A nanobody against an archaeal hydrogenase maturation protease

The starting design is a 118-residue nanobody set against a helix, a strand and a loop of the hydrogenase maturation protease from a Candidatus Diapherotrites archaeon. All structures here are predicted, and every effect comes from a computed assessment of the interface rather than a measurement.

Target: MEASNGKKQVLVFGNPLIENDSIALKVAHFIHKKNGSSFAFEFVNSPEELEKYGKELLIMDAVNGLDRVQVLESLDSIRLAPRITTHDFDLAFNLKLLEKTKRIDKVRIIAIPQEMSVQMAVFSVEKLLKRMKKAK

Starting nanobody: QVQLQESGGGLVQPGGSLRLSCAASGSISGDNIMGWYRQVPGKERELVATISSDDGALFADSARGRFTISRGNAKNTVYLQMNNLKPEDTAVYYCWSIGLKTGSPGTWGQGTQVTVSS

The two are predicted to dock like this:
Amino acid sequence: MEASNGKKQVLVFGNPLIENDSIALKVAHFIHKKNGSSFAFEFVNSPEELEKYGKELLIMDAVNGLDRVQVLESLDSIRLAPRITTHDFDLAFNLKLLEKTKRIDKVRIIAIPQEMSVQMAVFSVEKLLKRMKKAK
Amino acid sequence: QVQLQESGGGLVQPGGSLRLSCAASGSISGDNIMGWYRQVPGKERELVATISSDDGALFADSARGRFTISRGNAKNTVYLQMNNLKPEDTAVYYCWSIGLKTGSPGTWGQGTQVTVSS
């Protein structure tokens, strides 16, 4: 579901207390503070309740084992990241459960390589978000 | 290095307010993110609110509308104003800080207890 002010909502996961699990949080802060952003960011602590955010979800999360920022648009693609942190495993499990029970229709995950520099990640995510805005 | 010290916790009745403070000592990078997480007994830690050095704030759903986060003028202090407190807000609240340019984990303080009870 989009935010009430007309901006698209991005659901951000990450734990700054865990090594290499903070890049999505940092990217959200960089993009949030820029003028003119068409996206609103919200931190999500419990993936078990994702359905309250609507049937079409846009998620941002750090992922191990990628060499570039990319959008994962299939829940089967989520299975291909078994080296994600414990909370990322819970995210994949909960998204598949919500899809199986028809509680969500569509999920897209902006996957950020966990070792990518913040500057590169911001640049790449901004490009992706602009493309998603145009594709409306 | 950076040391964080929380204060302002205590016992408060439902509907009341508390203001938590976190002071950072030592060298702080000029561009950082500070924030609060809390831990309710028997549950995993959850992020409450975060704030960047230019006062951009992001919130978890549980805090939206009731809590605000701000930084002091020197940017080495962060405050969490908690209003309309409920028993489910009872937790240990931890301040944390992380530098924007590093992949290293952030640091956190010792925590301050907030208890909401009639």

Residues are numbered sequentially along each chain, without an antibody numbering scheme. The nanobody's CDR1 and CDR2 lie along the target helix carrying K26, H29 and K33, while CDR3 reaches both that helix and the loop around P16. Framework residues meet the same loop, and D61 and R64 form salt bridges to the target's K52 and E42. Each mutant is made from and compared with the reference, the best design so far. Substitutions are always in the nanobody.

What happens with S52->T and I98->F? S52 in CDR2 touches the target's H29, and I98 in CDR3 rests against P16 and K26.

Result: The mutant is strongly disfavored by the calculation and has no reliable pose. Both substitutions add bulk at existing contacts, so crowding is plausible, though either could be responsible.

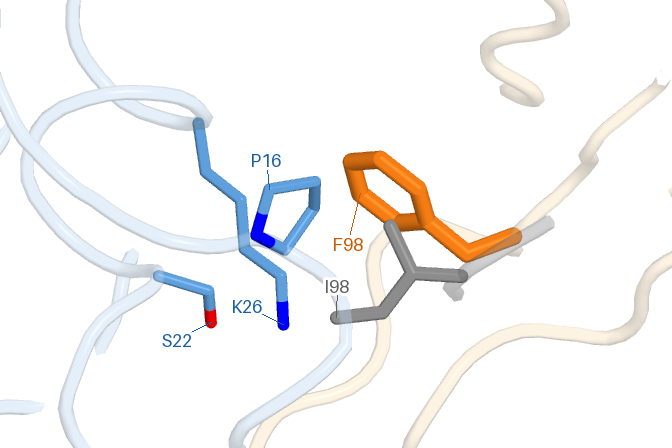
I98->F near the target's P16, S22 and K26, with the old side chain gray, the new one orange and target residues blue. Each close-up shows one of several predicted models, with close polar atoms joined by dashes; the text goes by what most predictions agree on, which may be fewer bonds.

How do G99->E and G106->F fare in CDR3? The G99 backbone hydrogen-bonds to the target's K26, while G106 only grazes P16.

Result: This pair is predicted to weaken binding. F106 reaches the target's P16 and L17, but I98 loses P16, and E99 hardly meets K26 despite its opposite charge. Glycine may allow a backbone shape that serves this loop better than added side chains do.

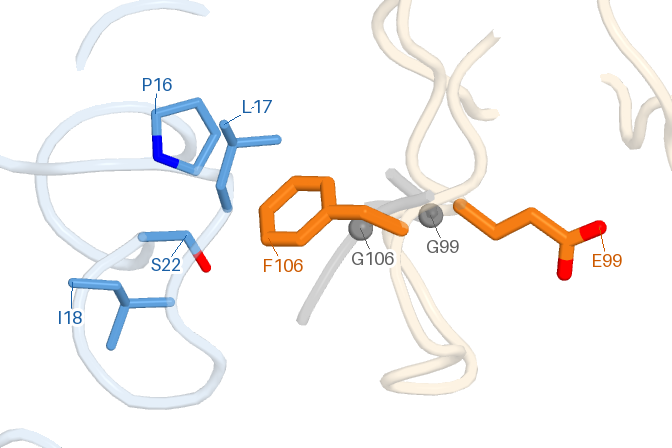
G106->F and G99->E, with the target's P16, L17, I18 and S22.

What does K101->F do? K101, in CDR3, has no consistent contact with the target.

Result: The mutant is predicted to bind better and becomes the reference. F101 settles against the target's Q119, and the nanobody's P105 gains contact with L17 and I18. The aromatic ring probably buries surface that the flexible, charged lysine left exposed, and may help seat the whole loop.

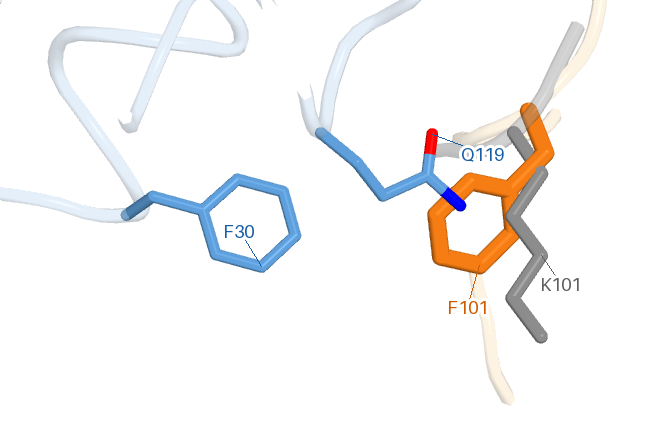
K101->F beside the target's F30 and Q119.

What follows from I33->T with G103->H? I33 in CDR1 lies against the target's K26 and H29, and G103 shares a backbone hydrogen bond with N20.

Result: Predicted binding is much worse, and the nanobody cannot be placed with confidence. Threonine offers the helix less nonpolar surface, and histidine may disturb a turn that suits glycine. The two effects cannot be separated.

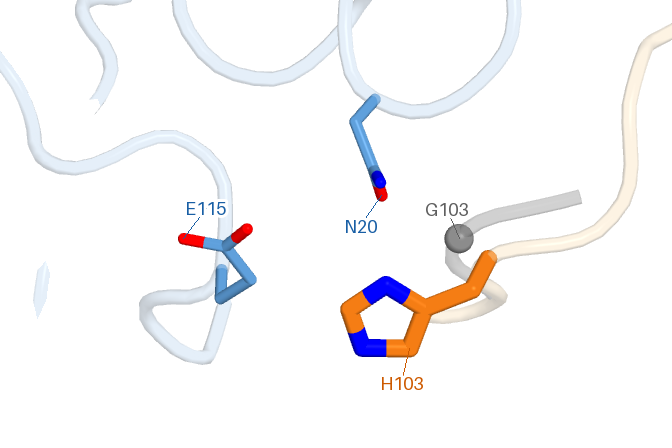
G103->H laid onto the earlier design's pose, with the target's N20 and E115.

How does CDR2 respond to A57->R and L58->I? The A57 backbone hydrogen-bonds to the target's H32, and L58 sits among A28, H29, H32 and F41.

Result: The calculation favors this mutant, and both substitutions are carried forward. R57 keeps the backbone bond. I58 retains A28, H29 and F41 and trades H32 for L25 and E42, while the nanobody's G56 loses a bond to H29. Isoleucine branches closer to the backbone and may fit better between helix and strand, though this pair alone cannot assign the credit.

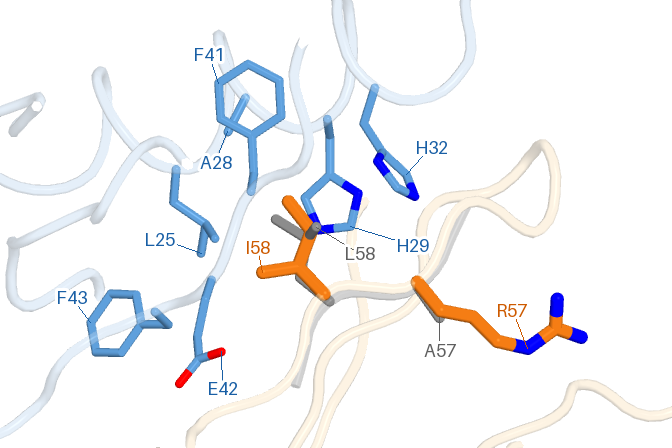
L58->I and A57->R, with the target's L25, A28, H29, H32, F41, E42 and F43.

What about L100->M and P105->L in CDR3? L100 touches the target's K26 and F30, and P105 lies against L17, I18 and E19.

Result: Together they are predicted to strengthen binding, giving a new reference. M100 keeps only K26, and L105 keeps proline's partners. F101 now reaches the target's V118, L47 reaches L25, and the backbone bond to K26 passes from T102 to G103, while bonds to N20 and P16 are lost. The gain may come from the loop resettling, and neither substitution can claim it alone.

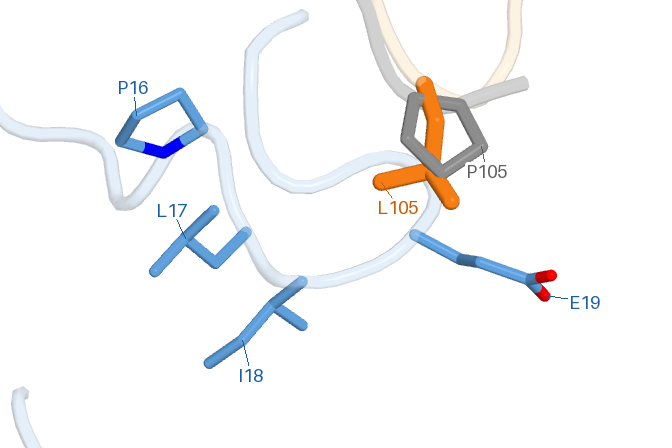
P105->L against the target's P16, L17, I18 and E19.

What is the effect of I33->D and M100->Q? I33 now contacts the target's L25, K26 and H29, and M100 leans on K26.

Result: The mutant is predicted to bind far worse, and no dependable pose emerges. Both substitutions put polar groups where nonpolar side chains met the helix. Burying them is probably costly, even with a lysine nearby to attract the aspartate.

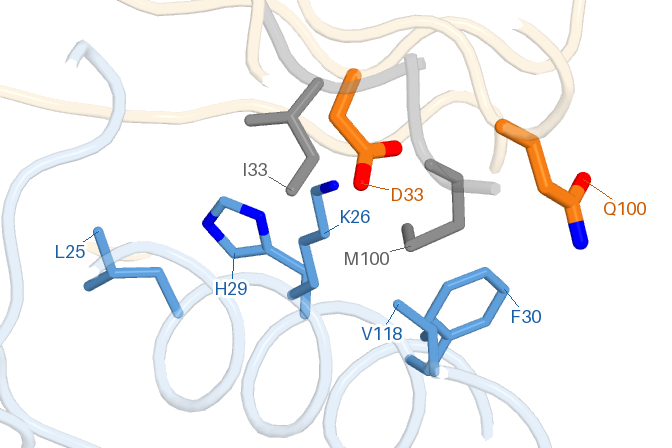
I33->D and M100->Q, with the target's L25, K26, H29, F30 and V118.

What happens with R57->Y alone? R57 meets the target's H32 through a backbone hydrogen bond.

Result: The calculation strongly disfavors tyrosine. The backbone bond survives and the nanobody's T50 gains contact with H29 and F43, but L47 and I58 both lose the target's L25. Position 57 may influence how its neighbors sit, although its own contacts do not explain so large a drop.

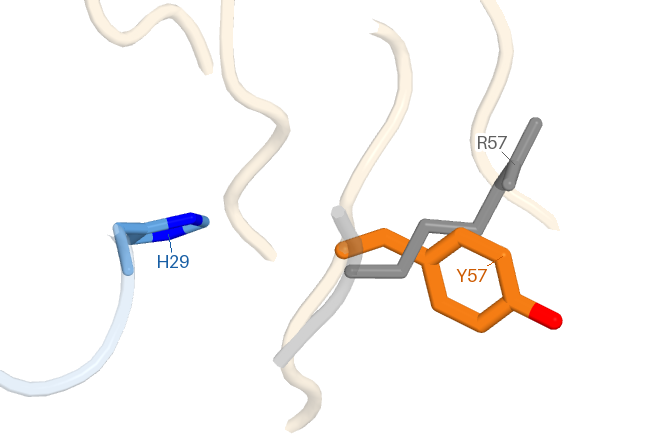
R57->Y near the target's H29.

How do F59->D and W96->T fare? F59 pairs its backbone with the target's F43, and W96 in CDR3 covers P16 and L25.

Result: A large weakening of binding is predicted. D59 keeps the backbone bond, but T96 makes no lasting contact, and L47 also leaves the target's L25. Removing the broad tryptophan ring from a nonpolar patch is a likely cause, although the new charge at 59 may contribute.

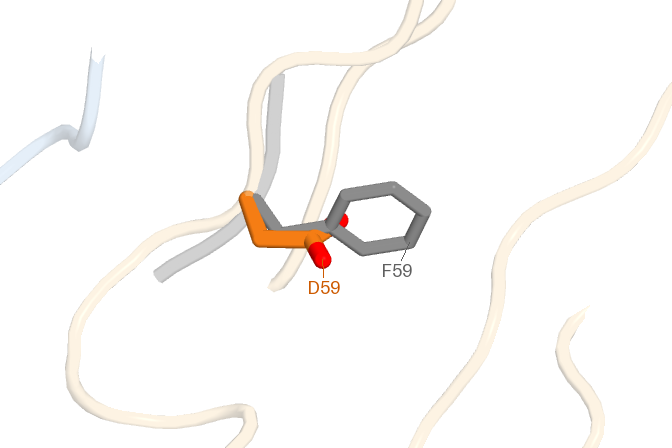
F59->D, with no target residue close enough to be drawn.

What does the reversal I58->L do? I58 is nested among the target's L25, A28, H29 and F41.

Result: With leucine restored, the mutant is predicted to bind much worse. L58 regains the target's H32 but gives up L25, as does L47, and the backbone bonds from G103 to K26 and S104 to N20 disappear. The two side chains are isomers, so shape appears to be what matters, and isoleucine probably contributed to the earlier CDR2 gain.

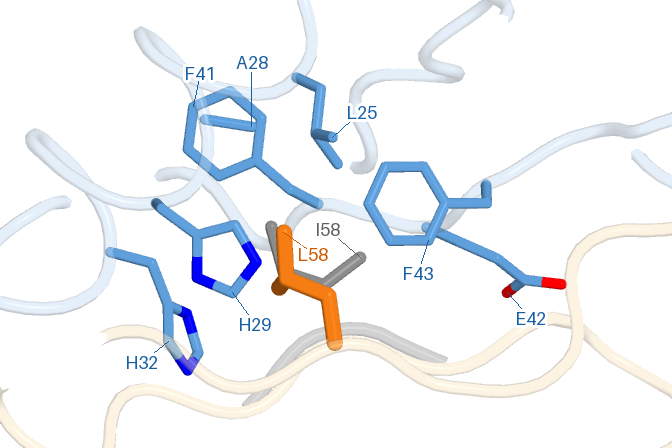
I58->L among the target's L25, A28, H29, H32, F41, E42 and F43.

What comes of I58->R with G103->R? I58 fills that site between helix and strand, and the G103 backbone bonds to the target's K26.

Result: This combination is heavily disfavored by the calculation, which finds no convincing pose. A long, charged side chain seems ill suited to the largely nonpolar site at 58, and arginine at 103 could strain the loop or repel K26. Either might be enough.

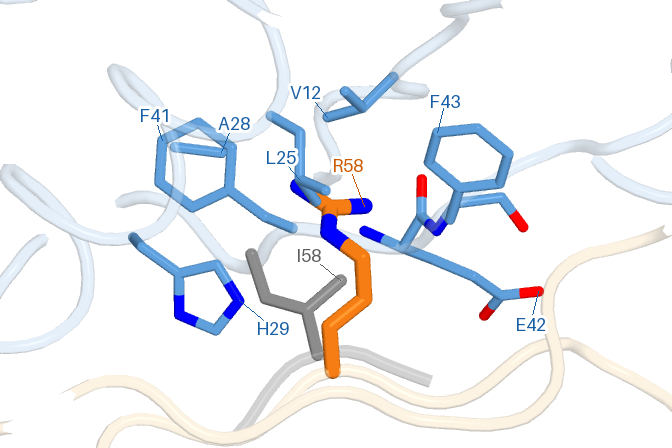
I58->R laid onto the earlier design's pose, with target residues including L25, A28, H29 and F41.

What happens with F59->V and F101->P? F59 makes the backbone bond to the target's F43, and F101 by now touches F30, V118 and Q119.

Result: Predicted binding weakens sharply, and the pose shifts. V59 has no steady partner, P101 only brushes the target's Q119, and L47 loses its backbone bond to N45. Proline probably cannot replace the ring's reach, but contacts are lost at both sites, so neither takes sole blame.

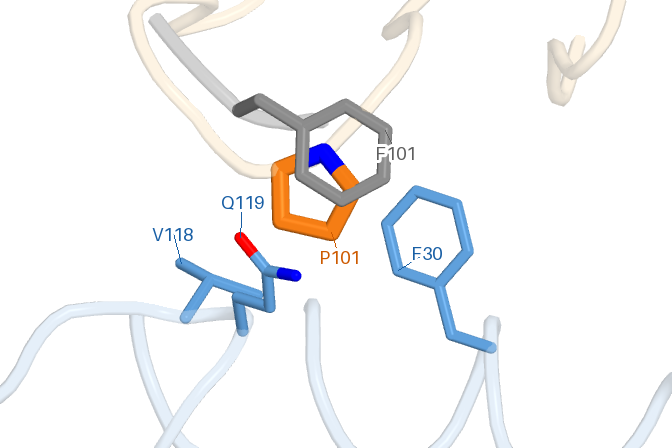
F101->P, with the target's F30, V118 and Q119.

How do R57->E and I98->L compare with the reference? R57 has its backbone bond to the target's H32, and I98 rests on K26.

Result: The mutant is predicted to bind worse. Both contacts persist, yet L47 and I58 lose the target's L25, and L105 loses E19. The loss of L25 echoes the tyrosine mutant, hinting that arginine helps CDR2 sit well, though leucine at 98 may also play a part.

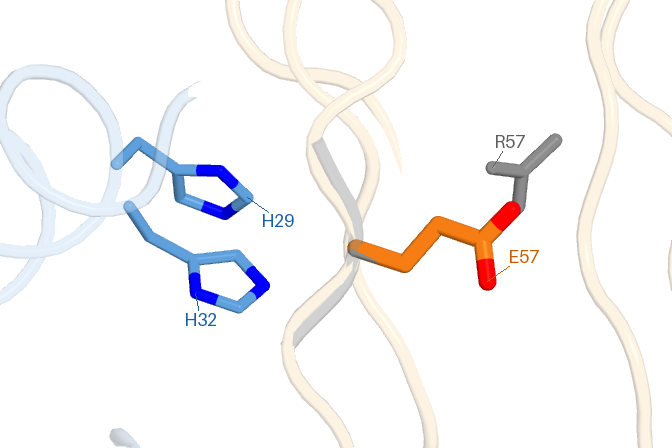
R57->E near the target's H29 and H32.

What does S104->T do? S104 in CDR3 shares a backbone hydrogen bond with the target's N20.

Result: The calculation disfavors threonine. T104 no longer holds the target, G103 loses its bond to K26, and L105 loses I18, although Y37 and W96 gain L17. The extra methyl group may alter the backbone's preferred shape enough to displace this stretch.

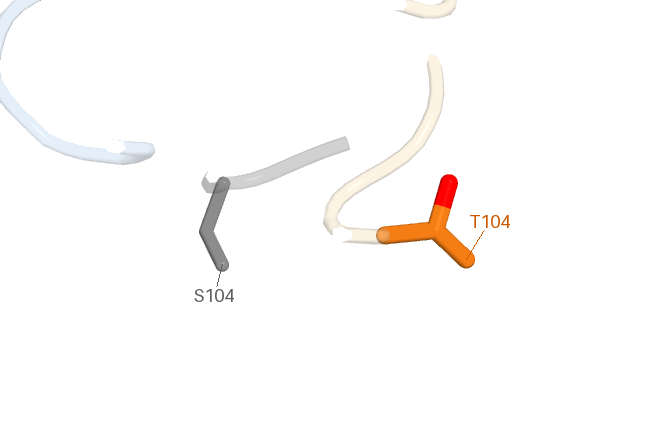
S104->T with the old binder laid onto the new pose, and no target residue close enough to be drawn.

What is the effect of I58->T and L105->Y? I58 contacts the target's L25, A28, H29 and F41, while L105 lies along L17, I18 and E19.

Result: Much weaker binding is predicted, with no trustworthy pose. Threonine keeps isoleucine's branching but is smaller and polar, and tyrosine may be too bulky for the target loop. Their separate effects are unknown.

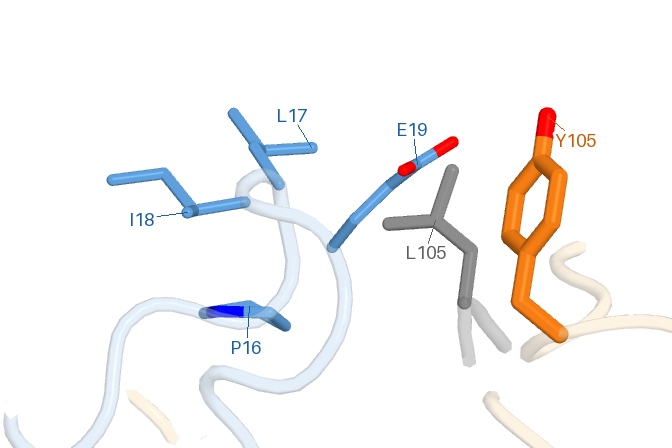
L105->Y laid onto the earlier design's pose, with the target's P16, L17, I18 and E19.

The best design overall carries A57->R, L58->I, L100->M, K101->F and P105->L. It has a confidently modelled interface and is predicted to bind far better than the start.

Final nanobody: QVQLQESGGGLVQPGGSLRLSCAASGSISGDNIMGWYRQVPGKERELVATISSDDGRIFADSARGRFTISRGNAKNTVYLQMNNLKPEDTAVYYCWSIGMFTGSLGTWGQGTQVTVSS

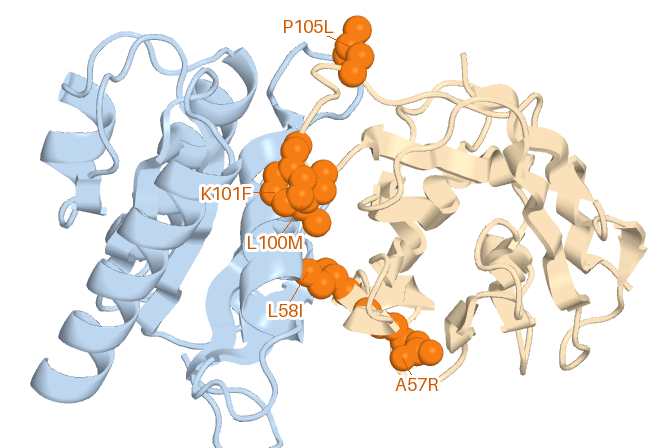
The final complex, with the target pale blue, the nanobody pale orange and side chains that differ from the start as orange spheres.

For this target, the predictions favor nonpolar side chains fitted closely around the helix bearing L25, K26 and H29. Single substitutions support isoleucine at nanobody position 58, between that helix and F41, and phenylalanine at 101, against F30, V118 and Q119. They also favor arginine over tyrosine at 57 and serine over threonine at 104. Paired substitutions suggest, less firmly, keeping I33 and M100 on the helix, W96 over P16 and L25, and L105 along the L17 loop.

Around this core, the favored design keeps backbone bonds to the target's N20, K26, H32, F43 and N45, with salt bridges from D54, D61 and R64. The predictions argue against polar or charged replacements at 33 and 58 and against bulk in place of the CDR3 glycines, though these were tested only in pairs. Even conservative swaps call for care, especially those that pull L47 and I58 away from the target's L25.